# Fitting a nanobody to the loops and helices of a type III effector

How does one protein surface satisfy both greasy side chains and exposed peptide backbone? This site on a type III effector from Gammaproteobacteria offers both, along with scattered charges, and a binder has to replace the water it displaces with suitable chemistry.

The target sequence is: MTNLPQSPENIESFIKRVTTQGNTVEFEQTISLIDSHYEFNACAFKNGEQHNEAGTNLGSCKILAFAKLNNLPEHATLHCFGRYYREDVLLNPKGTDHANIRNFIQFGWQGVSFSQLPLVQKS

The starting nanobody is: EVQLVESGGGLVQPGGSLRLSCAASGGSISTSEMGWFRQAPGKEREFVAAILVPVDLIAYADSVKGRFTISADNSKNTAYLQMNSLKPEDTAVYYCAKQEDSSPLDWGQGTLVTVSS

Numbering runs sequentially along each chain, with no antibody scheme applied. Nothing here is measured in a lab, as every structure and outcome comes from a computational prediction. Each candidate is compared with the reference, the best design up to that point.

## CDR2 and the end of CDR3

What comes of A to G at position 50 together with I to V at position 58? The binder's A50 rests on the target's L58, while its I58 has no consistent partner. Predicted affinity is about the same, and the starting design remains the reference. G50 only grazes the target's L58, and V58 brushes its K62.

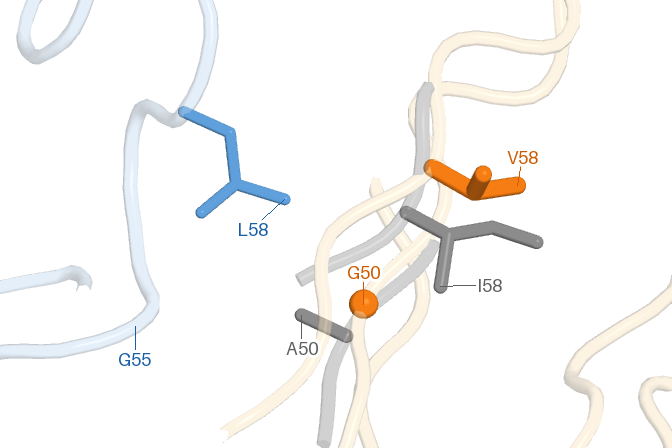
A to G at position 50 and I to V at position 58 near the target's G55 and L58, with old side chains gray, new ones orange and target residues blue. Each close-up shows one of several predicted models, with close polar atoms joined by dashes; the description keeps to bonds found in a majority of the models.

How about L to F at position 105, where the leucine leans on the target's T56? The candidate comes out behind in the prediction and is dropped. The ring touches the same threonine, so the contacts do not explain the loss.

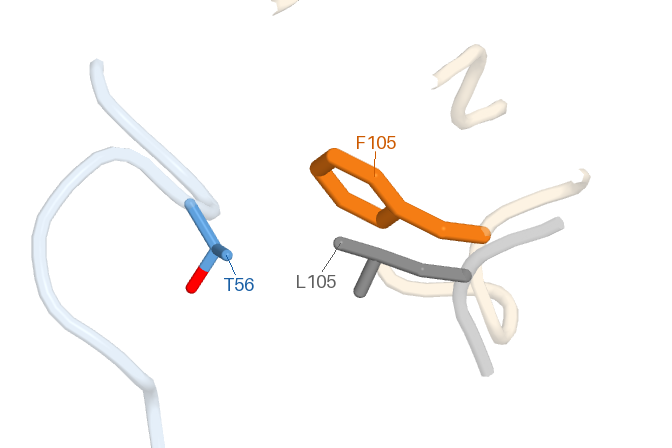
L to F at position 105 beside the target's T56.

The binder's L57 nestles among the target's I31, L58 and K62. What does L to Y at position 57 do? Binding becomes far less likely, by the model, and the leucine stays. No reliable pose emerges, perhaps because a long, rigid ring cannot fit between those side chains.

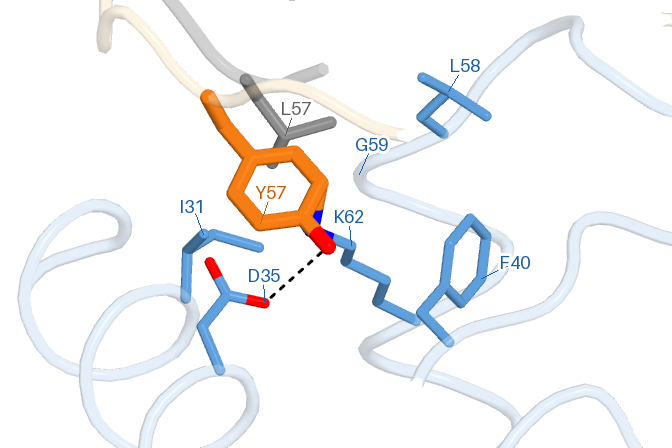
L to Y at position 57 among the target's I31, F40, L58 and K62.

## Around the target's G55 to L58

The binder's E33 lies against the target's T56 and L58 and hydrogen bonds to the backbone of N57 and L58. What happens with E to N at position 33? Predicted affinity is higher, making this the new reference. Asparagine keeps those contacts and adds a bond to the target's G55 backbone. Its amide can both donate and accept hydrogen bonds, with no charge to bury, which probably suits this stretch. The binder's A50, L52 and L57 also pick up packing against the target's G55, L58 and F40, respectively.

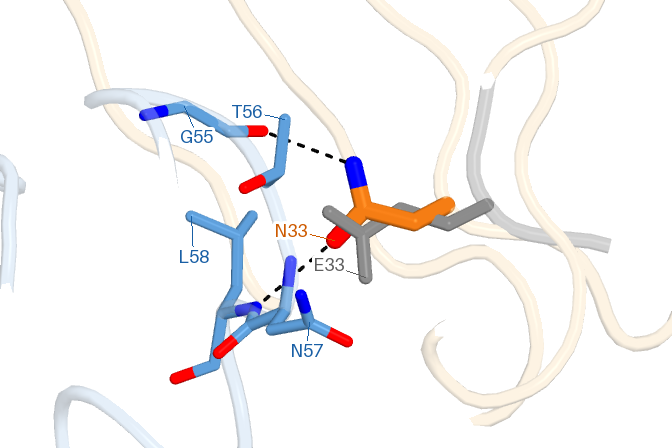
E to N at position 33 against the target's G55, T56, N57 and L58.

What follows from A to Y at position 59, where the alanine touches the target's F40? The mutation is computed to be strongly unfavorable and is discarded. The model cannot place the binder with confidence, suggesting that there is too little room for tyrosine.

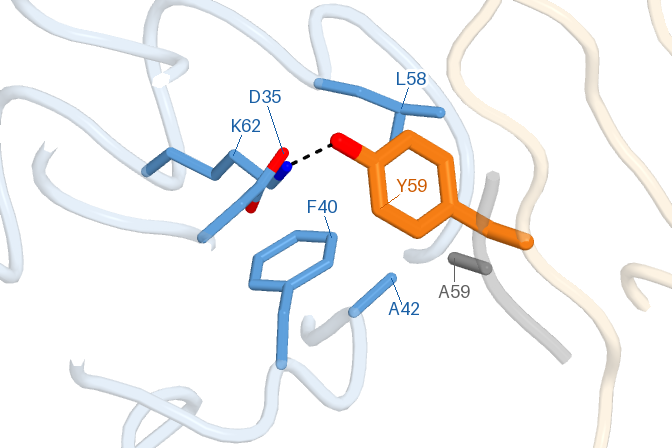
A to Y at position 59 near the target's F40, A42 and L58.

## CDR3 and its partners in the other loops

How does the binder respond to Q to T at position 99, D to Y at position 101 and S to L at position 102? Q99 bonds to the target's N57 backbone, D101 sits against its D97 and H98, and S102 bonds to its Q50, N57 and N100 while touching A99. The candidate falls far behind in the prediction and is set aside. It has no dependable pose. Lost polar bonds or added bulk could be responsible, and no single mutation can be blamed.

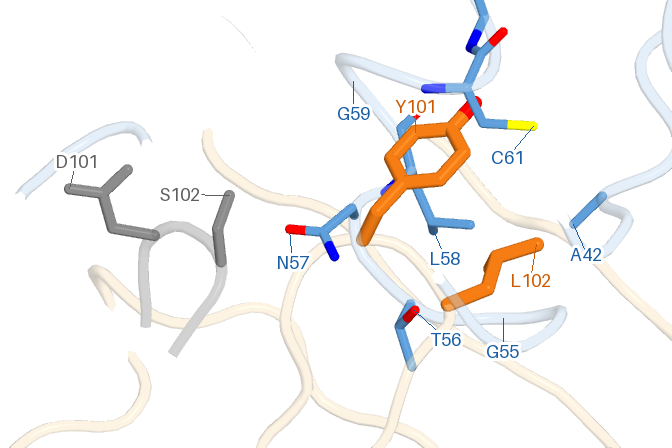
D to Y at position 101 and S to L at position 102, laid onto the reference pose, with target residues including T56, N57 and L58.

Next, what about I to K at position 58 with D to S at position 101? The isoleucine just brushes the target's F40, and the aspartate lies by its H98 and negatively charged D97. The modelled interaction gets stronger, and both mutations join the reference. S101 packs against the target's H98 and forms a backbone-to-backbone hydrogen bond with it, while K58 finds no lasting contact. Relief of charge repulsion is a plausible reason, though the pair is not tested separately.

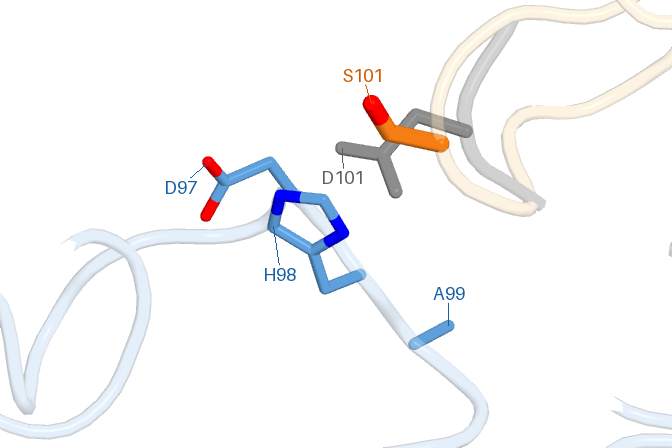
D to S at position 101 beside the target's D97, H98 and A99.

What is the effect of N to E at position 33, Q to N at position 99 and S to G at position 101? N33 bonds along the target's backbone at G55, N57 and L58, Q99 to the N57 backbone, and S101 to H98. Predicted affinity is much lower, so the reference stands. E33 lacks the G55 bond, N99 still bonds to N57, and G101 shifts its backbone bond to the target's A99. The CDR2 packing that arrived with N33 also disappears, which may contribute.

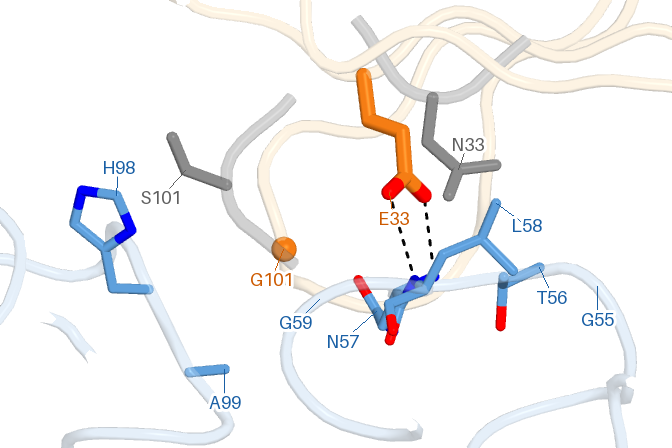
N to E at position 33 and S to G at position 101, with the target's G55 to G59, H98 and A99.

The binder's L52 touches the target's F27 and L58, and Q99 bonds to its N57 backbone. What comes of L to I at position 52 plus Q to L at position 99? By the model, this candidate is much less likely to bind, and it is not kept. No convincing pose is found. Leucine's side chain cannot make glutamine's hydrogen bond, and isoleucine branches closer to the backbone, so either change could matter.

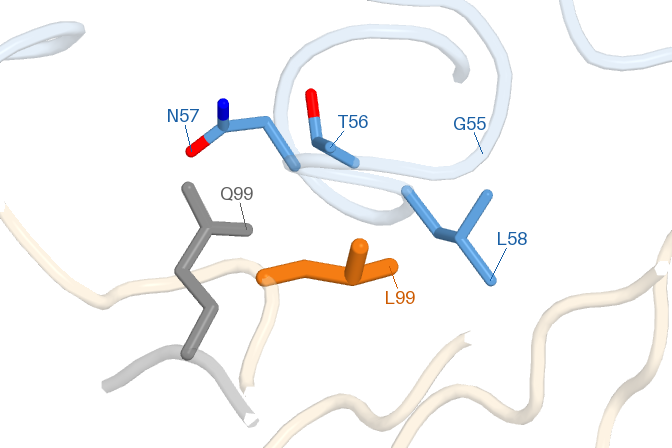
Q to L at position 99, laid onto the reference pose, near the target's G55 to L58.

## In and around CDR1

What about S to T at position 28, S to A at position 32 and S to G at position 103, none of which steadily touches the target? The candidate comes out ahead in the prediction and becomes the reference. The new residues make no steady contact either, but the binder's F47 now packs against the target's A42, and S102 against its N100. An indirect effect on loop shape is possible, with no way to credit one mutation.

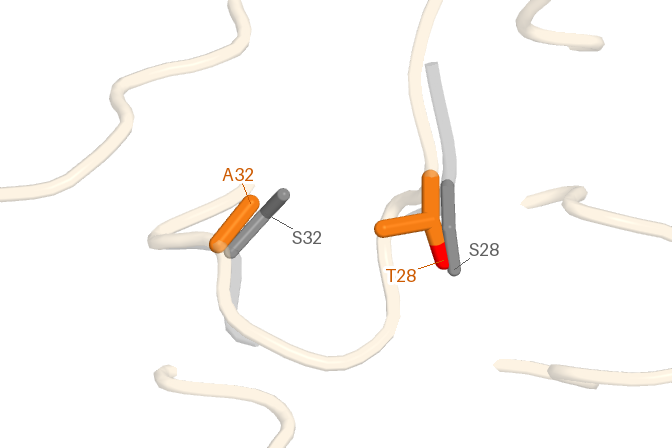
S to T at position 28 and S to A at position 32, with no target residue close enough to draw.

How do N to E at position 33 and Q to N at position 99 fare on this background? N33 currently bonds to the target's G55 and L58 backbone, and Q99 to that of N57. The modelled interaction gets much weaker, and neither is adopted. E33 and N99 both bond to N57, but the G55 bond and some CDR2 packing vanish again. Evidently the pair is costly even without glycine at 101.

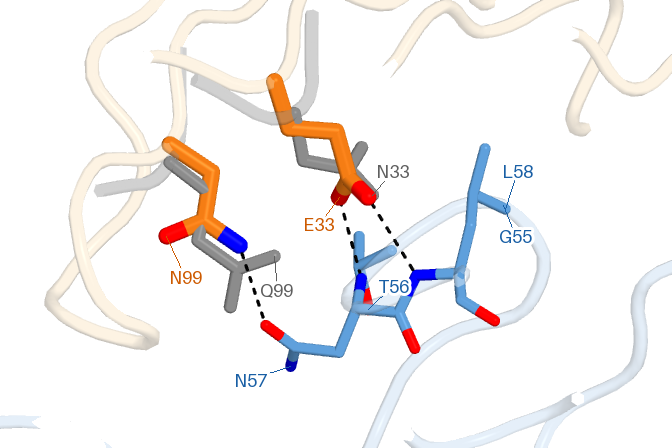
N to E at position 33 and Q to N at position 99 along the target's G55 to L58.

What happens with L to M at position 52 and S to D at position 102? L52 contacts the target's F27 and L58, while S102 bonds to its Q50, N57 and N100. The pair is computed to be highly unfavorable and goes no further. M52 trades F27 for the target's K62, and D102 swaps serine's bonds for one to its S60. The binder's N33 also loses its backbone bonds, suggesting that the disturbance spreads.

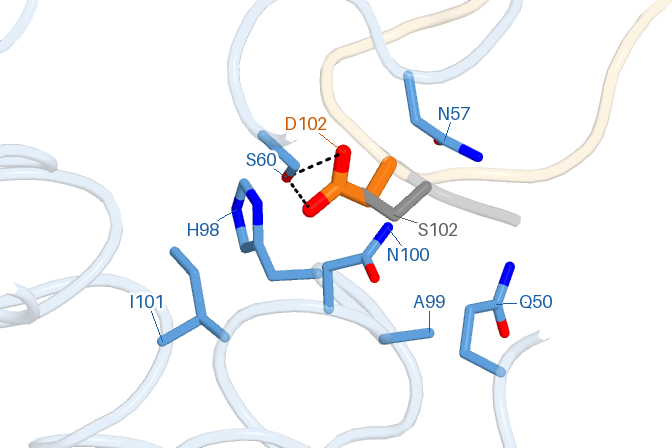
S to D at position 102 among the target's Q50, N57, S60 and N100.

And N to T at position 33 alone, where asparagine bonds to the target's G55 and L58 backbone and touches T56? Predicted affinity drops sharply, so N33 stays. The pose becomes uncertain. Threonine is neutral too, but is shorter and lacks the amide, so geometry seems to matter as well as charge.

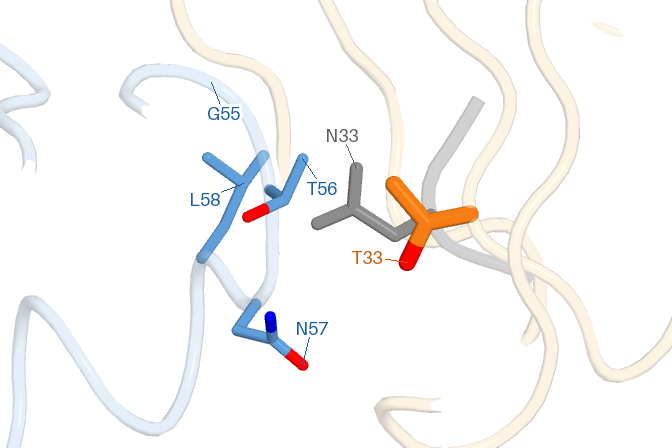
N to T at position 33 facing the target's G55 to L58.

## CDR2 against the target's helices

The binder's L57 now contacts the target's I31, F40, L58 and K62. What does L to N at position 57 bring? The candidate lands far behind in the prediction, leaving the reference unchanged. N57 of the binder still touches I31 and bonds to the target's D35 and K62, but loses F40 and L58. Those polar bonds apparently cannot replace a well-fitted hydrophobic side chain.

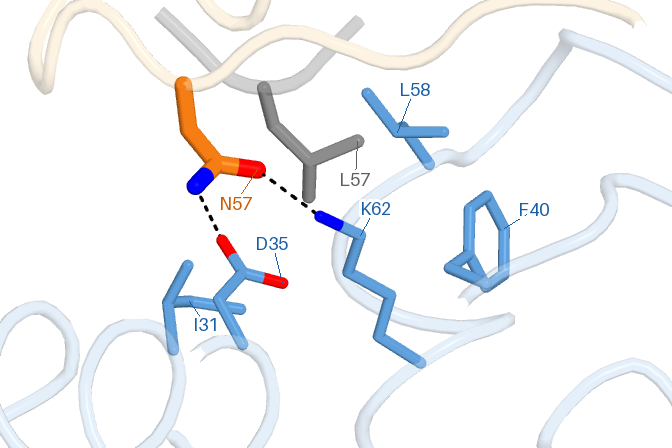
L to N at position 57 among the target's I31, D35, F40, L58 and K62.

What results from N to E at position 33, L to Y at position 52 and S to D at position 101? These residues meet the target at its G55 to L58 stretch, at F27 and L58, and at D97 and H98, respectively. Predicted affinity is lower, and the candidate is passed over. Y52 keeps F27 and bonds to the target's Y84, but E33 misses G55 and D101 puts like charge beside D97. The milder loss than in the other returns to E33 might reflect Y52's contacts or the retained Q99.

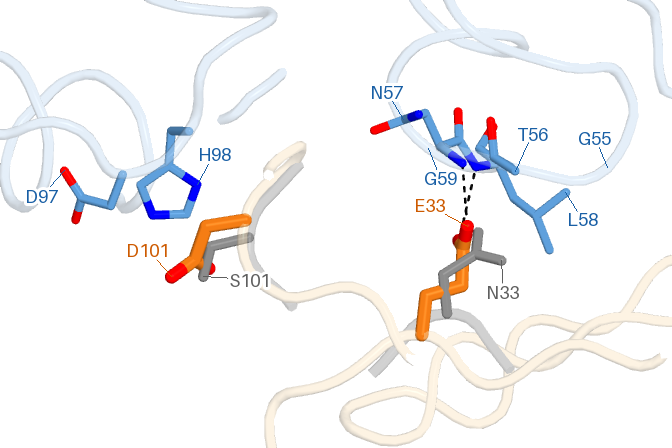
N to E at position 33 and S to D at position 101, with the target's G55 to G59, D97 and H98.

How about I to V at position 51, L to I at position 52 and L to F at position 57? I51 skims the target's L58, and the leucines together cover its F27, I31, F40, L58 and K62. The modelled interaction weakens greatly, and the reference holds. No trustworthy pose remains. A ring at 57 may again be too bulky, though I52 also appeared in an earlier candidate without a clear pose.

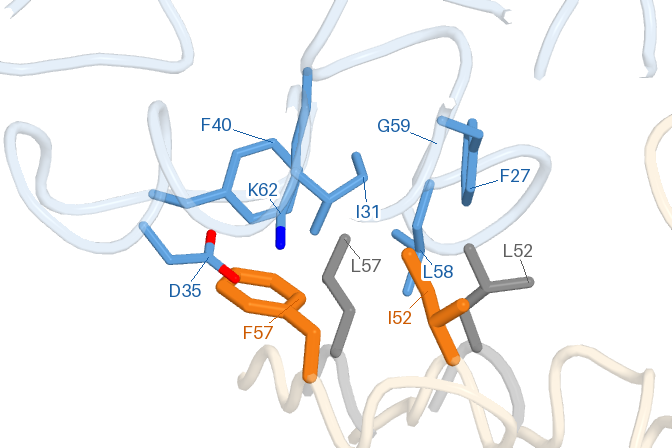
L to F at position 57 and L to I at position 52 near the target's F27, I31, F40 and L58.

## The whole interface

The best design carries T28, A32, N33, K58, S101 and G103. It has a confidently modelled interface and comes out far ahead of the start in the prediction.

Its sequence is: EVQLVESGGGLVQPGGSLRLSCAASGGTISTANMGWFRQAPGKEREFVAAILVPVDLKAYADSVKGRFTISADNSKNTAYLQMNSLKPEDTAVYYCAKQESSGPLDWGQGTLVTVSS

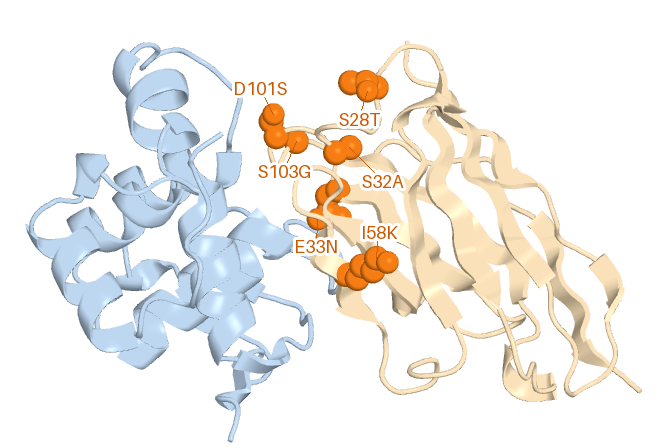
The final complex, with the target pale blue, the binder pale orange and side chains that differ from the start as orange spheres.

The predictions favor a neutral amide at binder position 33, bonding to the target's G55 and L58 backbone. They favor leucines at 52 and 57 for the hydrophobic surface formed by the target's F27, I31, F40 and L58, with a small alanine at 59 and leucine at 105. In CDR3 they favor Q99 against the target's N57 and small, uncharged polar residues at 101 and 102 beside its H98 to N100, although that evidence comes from combined mutations. The framework adds contacts whose importance is untested: F47 packs against the target's A42, A54 and G55, R45 forms a salt bridge with its E53, and K65 bonds to its N41.

By the model, the choices to avoid are aromatic rings at 57, 59 and 105, asparagine at 57, glutamate or threonine at 33, and probably negative charge near the target's D97.